Designing a minibinder against TsaE

A phenylalanine on one helix of TsaE is touched by all three helices of our 72-residue starting binder. The target is the tRNA threonylcarbamoyladenosine biosynthesis protein TsaE from an unclassified Acidobacteriota bacterium, possibly just one domain of it. Every structure and binding effect here is predicted by computation, not measured.

Target sequence: MSSSGRFSGVPEEIITNSAEETIQWGKEFSKRLKAPVLVLLTGDLGTGKTTLTKGIVSGLGAATEDDVTSPTFTLVHVYGKSPKVYHADLYRIESFHDFETLGMEDMFATPSVAVLEWSERFPLQSPWPQVQVRMEHLGGDTRRITVL

Starting binder: PESEEERRYKRKLRELIERFKNGEETEEVIEEMIEYSEKLQAFGGLKAVYYQFLALFMKEVKKEYLARKAAQ

A model of the two together, with the target as the first chain:
Amino acid sequence: MSSSGRFSGVPEEIITNSAEETIQWGKEFSKRLKAPVLVLLTGDLGTGKTTLTKGIVSGLGAATEDDVTSPTFTLVHVYGKSPKVYHADLYRIESFHDFETLGMEDMFATPSVAVLEWSERFPLQSPWPQVQVRMEHLGGDTRRITVL
Amino acid sequence: PESEEERRYKRKLRELIERFKNGEETEEVIEEMIEYSEKLQAFGGLKAVYYQFLALFMKEVKKEYLARKAAQ
Repeated sequence: MSSSGRFSGVPEEIITNSAEETIQWGKEFSKRLKAPVLVLLTGDLGTGKTTLTKGIVSGLGAATEDDVTSPTFTLVHVYGKSPKVYHADLYRIESFHDFETLGMEDMFATPSVAVLEWSERFPLQSPWPQVQVRMEHLGGDTRRITVL
Repeated sequence: PESEEERRYKRKLRELIERFKNGEETEEVIEEMIEYSEKLQAFGGLKAVYYQFLALFMKEVKKEYLARKAAQ
């Protein structure tokens, strides 16, 4: 069963009204993730992708919410050990050096949870189970999270 | 277990990457990097995702190379 994040039916939708609600949903969602899995995060800047990732990473027990920060400058952050959880921003890769800095060879060498922001830049046909999570800003602190 | 063919493709791709990093950013090297990345992707397994990313990224590099060449 590919319940580890593969979309296989009608899209699921959740509305959250605060960062705390988004984090809590991410913690609950993380219980459905089993390595190896790609979590493909889409959504504009400021829609709460890093906030959701705080929930996912902490829900998997890989780090605390406070340890999770945006990987915009560093391109990738790694948490935990069993499994490792990767959080990467694919939009900001500009050079081959940047591509190498992501450490994707290591990321995909063993089963892991890979949370990939801006994954639509690369149209993947991955043998890993995958789930797409779209985030939309609805005004104020309100977000729509769609699991596809 | 990894086949001799897969090992050969990995060695070739590593050599191409080294040439590219050392400044040999020619159309030929870029095209071969794409080719061998796609060959390695076809073997499947966990790392197929890595090779797919590498192939897709190098296709962007090729587009940029051709655009610069056309502008000259």

That phenylalanine is the target's F96. The binder's third helix runs from it across target F99, M104, F108 and F122 toward W128. Each mutant is made from, and compared with, the best design so far, called the template. Edited residues are always the binder's, and the partners they contact are the target's.

We begin with V49L, at a valine resting against target F108, P127 and W128. Predicted binding is essentially unchanged, and the template stays. Leucine also reaches L38 and S126, but binder A48 loses P127, so gain and loss may cancel.

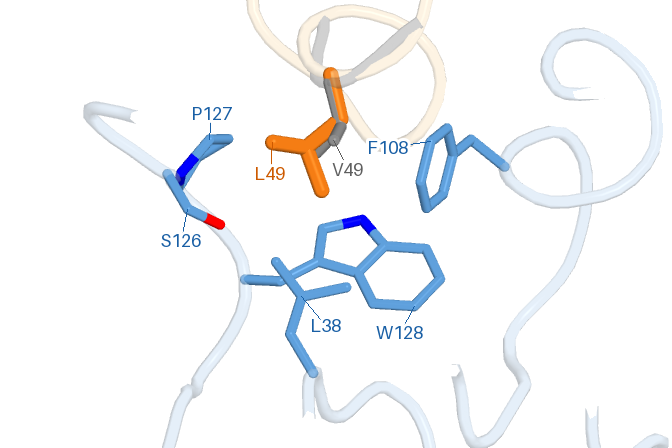
V49L near target L38, F108 and W128, with the old side chain gray, the new orange and the target blue. The close-ups each come from a single predicted structure, whose polar contacts are dashed; the discussion ignores those that don't recur across predictions.

E64K reverses the charge of a third-helix glutamate with no steady partner. Predicted binding improves, and this becomes the template. The lysine only grazes target E94, which binder F57 now also touches. Presumably a positive charge suits that acidic neighbor better.

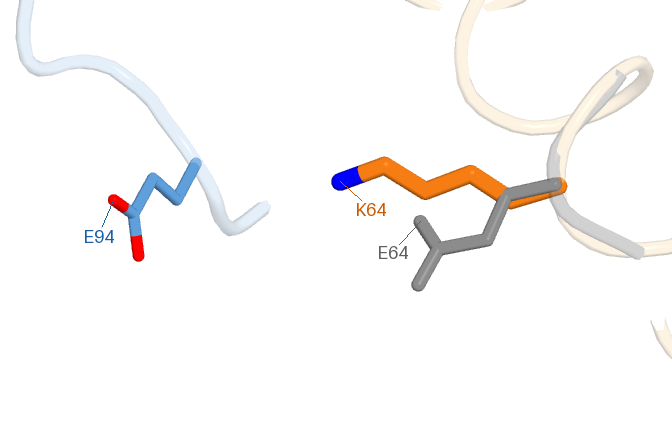
E64K beside target E94.

F57V shrinks a ring lying against target I93, E94, S95, F96, F99 and F122. The edit is computed to be unfavorable. Valine loses E94, S95 and F96, and seems too short to fill the space.

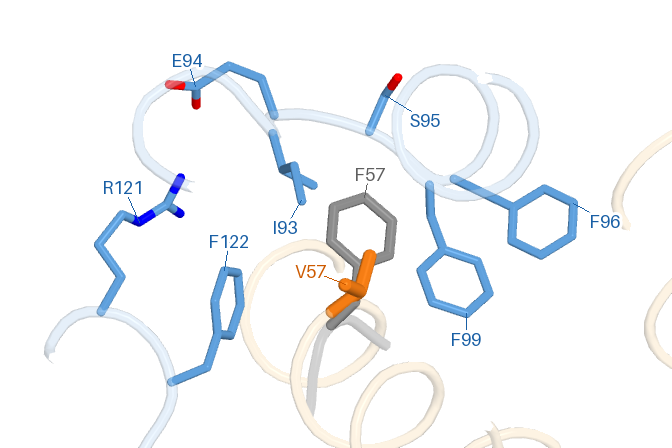
F57V with target I93, F96, F99 and F122.

The next mutant pairs F57K, at the same ring, with F20M, at a first-helix contact with target F96. Predicted binding is greatly reduced. Methionine still touches F96, while lysine hydrogen-bonds to the I93 backbone but keeps only I93 and F99. A charge among hydrophobic residues is the likelier culprit, though the edits are not separated.

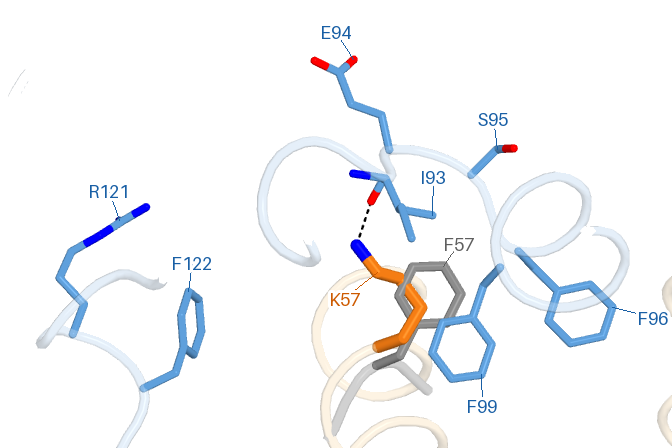
F57K with target I93, F96 and F99.

L46P, Q52E, F53L and L56Q come together. L46 contacts target P36, T110, P111 and W128; Q52 meets L124 and Q125; F53 sits among L90, F99, M104, F108, L116, F122 and L124; and L56 covers F122 and P123. The set reduces predicted binding. Glutamate preserves the old contacts, but proline barely reaches the target, L53 loses L90 and L116, and Q56 loses P123. Thinner hydrophobic packing probably explains it.

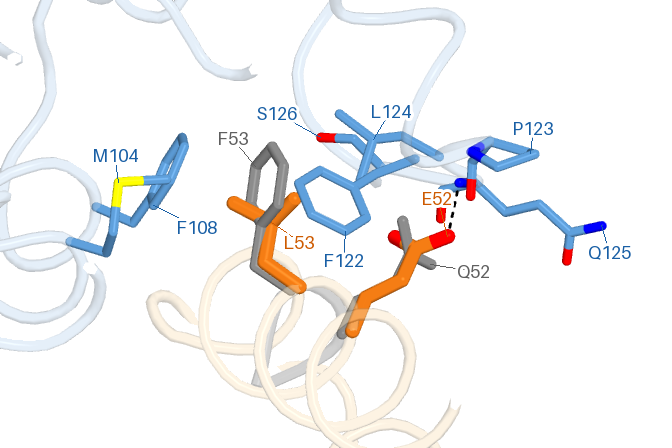
F53L and Q52E with target F108, F122, L124 and Q125.

L46F and L56F enlarge those same leucines, alongside A48I, next to target P127, and M58G, against target F96. This is computed to be highly unfavorable. No reliable complex emerges, so there are no contacts to read. Crowding is possible, as is a helix weakened by glycine.

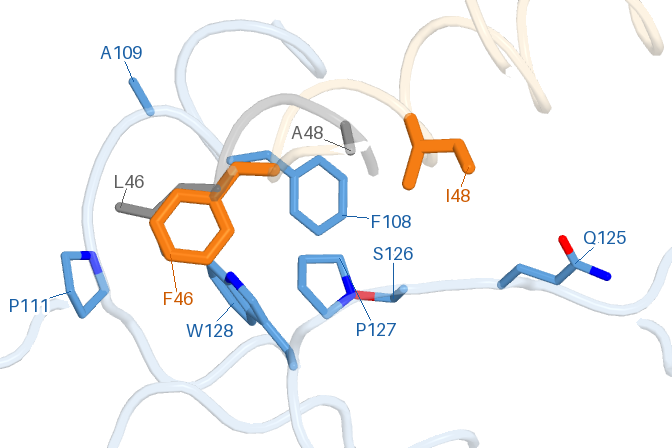
L46F and A48I with target F108, P111, P127 and W128.

I17K replaces a first-helix isoleucine touching target F96. Predicted binding is about the same, and the edit is not kept. Lysine holds F96 and forms a salt bridge to E100, perhaps offset by small packing losses at binder K21, A48 and L54.

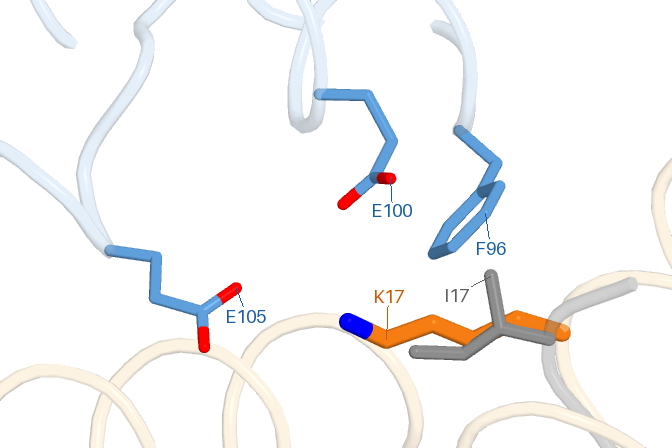
I17K with target F96 and E100.

K21E, L46Y, Y50F and F57Y follow. K21 touches target F96 and forms a salt bridge with E100, Y50 lies on F99, M104, E105 and F108, and L46 and F57 sit as before. Predicted binding is sharply reduced. Y57 adds hydrogen bonds to the E94 and S95 backbone, but the salt bridge goes, F50 loses F99, and Y46 lacks the backbone bond to W128. Placing an acid near E100 may contribute.

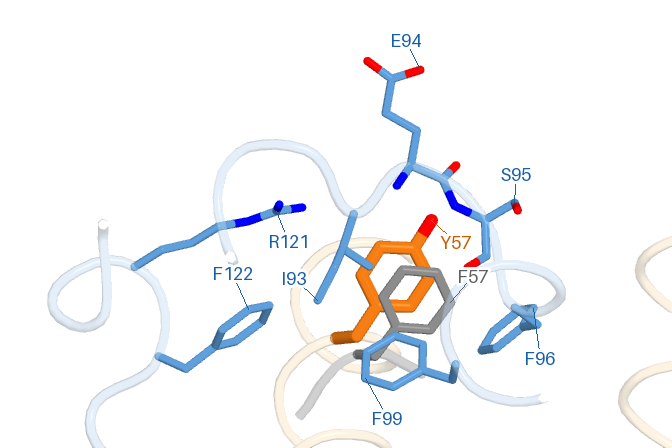
F57Y with target E94, S95, F96 and F99.

L46M, F53E and L56V alter the hydrophobic face of the third helix, while E60D shortens the salt-bridge partner of target R121. The combination is computed to be very unfavorable, and the binder cannot be placed with confidence. Burying a carboxylate at position 53 is my chief suspect.

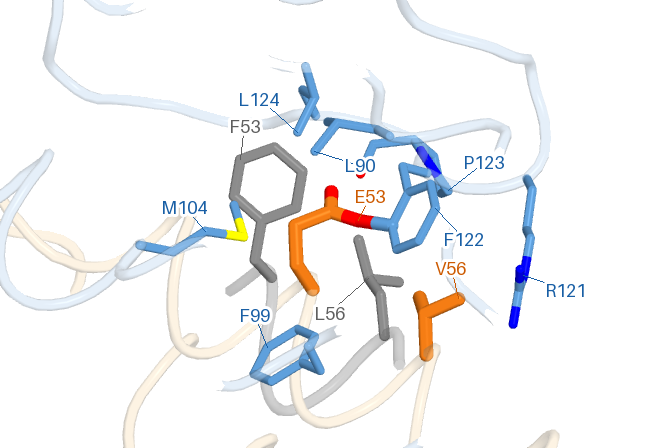
F53E and L56V with target F99, M104, F122 and L124.

Now I17K and Q52E return with V49I and E60Y, at positions touching target F96, Q125, W128 and R121, respectively. Predicted binding is improved, and all four enter the template. E52 hydrogen-bonds to the backbone of S126 as well as Q125, Y60 trades the salt bridge for hydrogen bonds to E94 and R121, I49 holds F108 and W128, and K17 stays on F96. The new polar contacts plausibly help, but no single edit can take the credit.

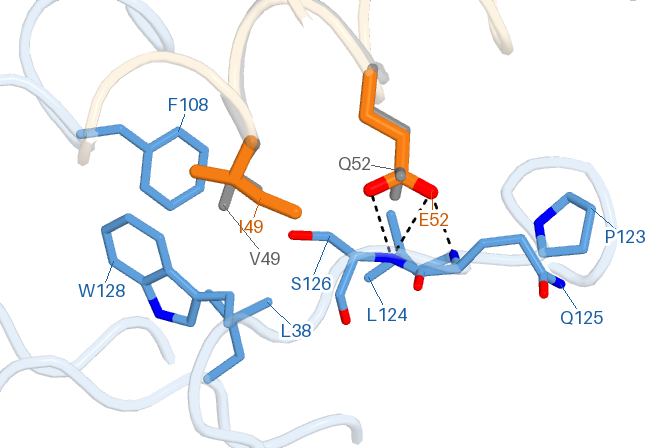
Q52E and V49I with target F108, Q125, S126 and W128.

F53L is tried alone, removing the ring from the hydrophobic cluster around target F99, M104 and F108. The reduction in predicted binding is large. Leucine picks up W118 but loses L90, L116 and F122, suggesting that this hollow needs the ring's size and reach.

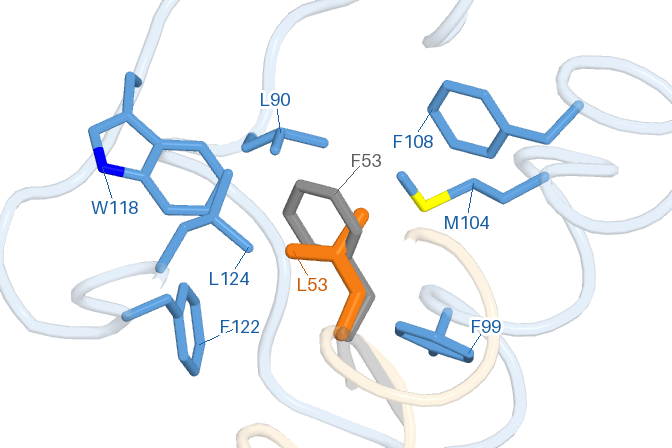
F53L with target L90, F99, F108, W118 and F122.

I49E puts an acid where isoleucine rests on target F108 and W128. It is computed to be unfavorable. Glutamate gains hydrogen bonds to S126 and W128, but these probably fail to repay the cost of stripping water from a charge.

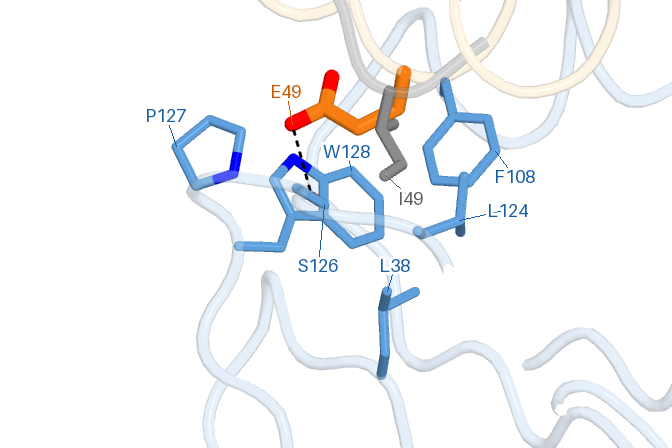
I49E with target F108, S126 and W128.

I49V, E52Q and Y60E restore the starting residues facing target W128, Q125 and R121, and K47L replaces a lysine that now just brushes F108 and A109. Predicted binding is reduced. L47 packs against E105, F108 and A109 and the R121 salt bridge returns, but the hydrogen bonds to S126 and from position 60 to E94 disappear, which fits the idea that they help.

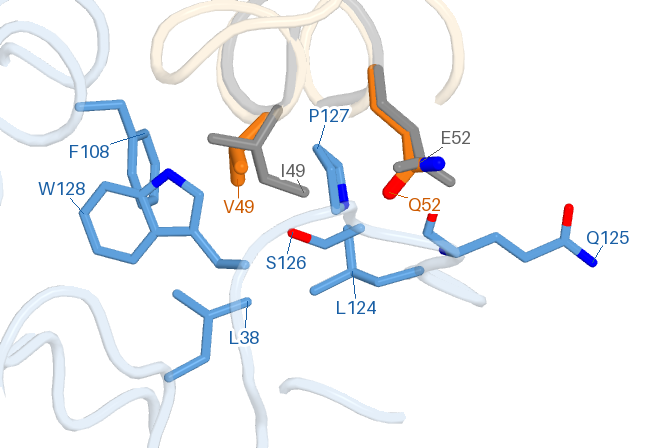
E52Q and I49V with target F108, Q125, S126 and W128.

K47V changes that lightly engaged lysine again, together with Y9H, at a first-helix position with no lasting target contact. The pair is computed to be favorable and is carried forward. V47 regains a backbone-to-backbone hydrogen bond with target F108, while H9 stays clear of the target. Valine may settle the local backbone, though an indirect effect of H9 cannot be excluded.

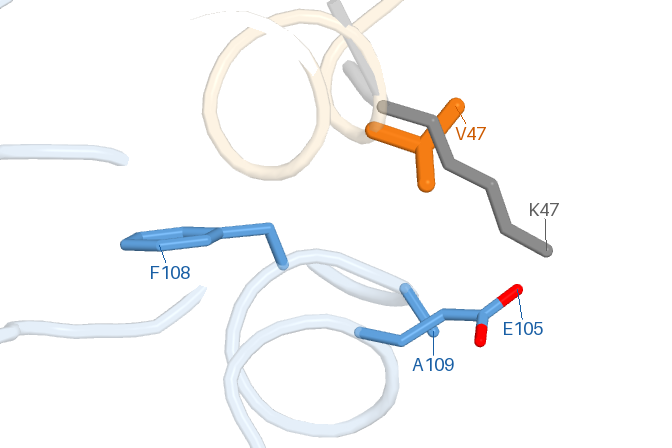
K47V with target E105, F108 and A109.

K17L puts a hydrophobic residue back at position 17, against target F96. Predicted binding is reduced. Leucine touches F96 just as lysine does, and the contacts do not explain the loss.

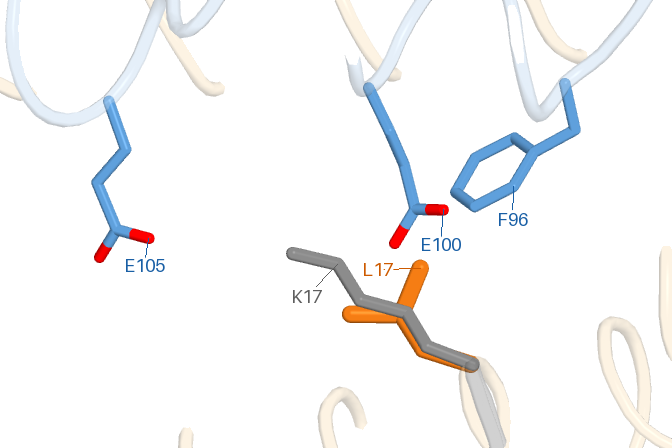
K17L with target F96 and E100.

L46D, Y50H, M58Y and K64N change residues meeting target P111, M104, F96 and E94, respectively, with K64 by now in a salt bridge. Predicted binding is severely reduced, leaving no trustworthy arrangement of the two chains. Making hydrophobic contacts polar while removing the lysine's charge may be too much at once.

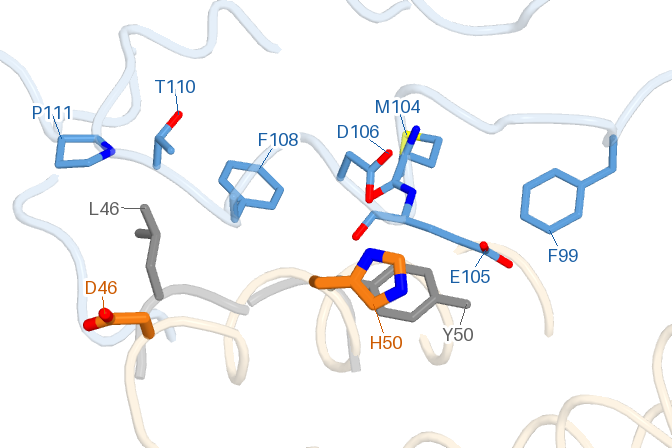
Y50H and L46D with target M104, F108 and P111.

E52Q alters a glutamate now hydrogen-bonded to target Q125, S126 and W128, and Y60R replaces the tyrosine bonded to E94 and R121. Together they are computed to be strongly unfavorable. Of those bonds, glutamine keeps only the one to Q125, and arginine puts a positive charge next to R121. Lost bonds and repulsion probably both matter.

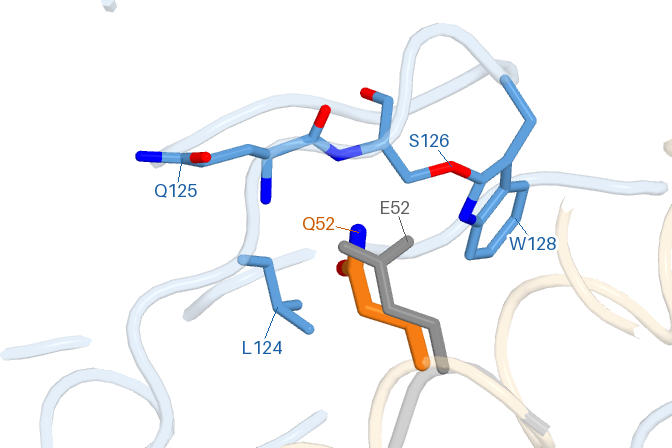
E52Q with target L124, Q125, S126 and W128.

The best design is therefore the template carrying Y9H, I17K, K47V, V49I, Q52E, E60Y and E64K. Its interface is modelled with confidence, and its predicted binding is greatly improved over the start.

Final binder: PESEEERRHKRKLRELKERFKNGEETEEVIEEMIEYSEKLQAFGGLVAIYYEFLALFMKYVKKKYLARKAAQ

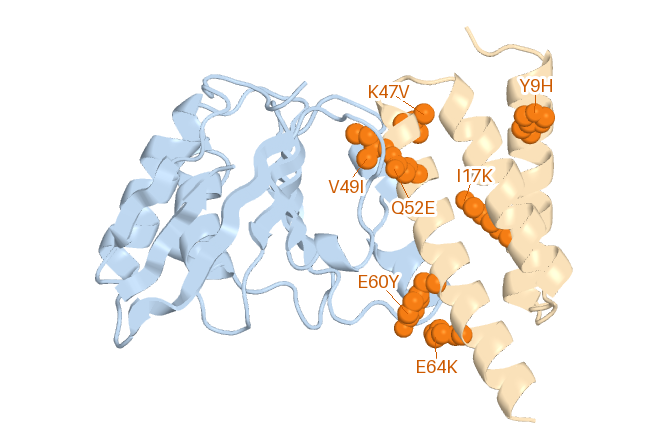
The final complex, with the target pale blue, the binder pale orange and side chains that differ from the start as orange spheres.

For this target, the predictions favor a helix with a hydrophobic center and polar contacts at its edges. Binder F53 and F57 carry the center, against target F99, M104, F108 and F122, and shrinking either reduces predicted binding. Position 49 suits an aliphatic side chain. L46, Y50 and L56 are best retained, although they change only in groups.

At the edges, the predictions favor lysine at binder 64 near target E94, and lysine over leucine at 17. With less certainty, since the edits come in combination, they favor glutamate at 52 for the target's Q125 to W128 loop, tyrosine at 60 between target E94 and R121, and valine at 47. They argue against charges in the hydrophobic center, a positive charge beside target R121, and giving up hydrophobic packing for an extra hydrogen bond.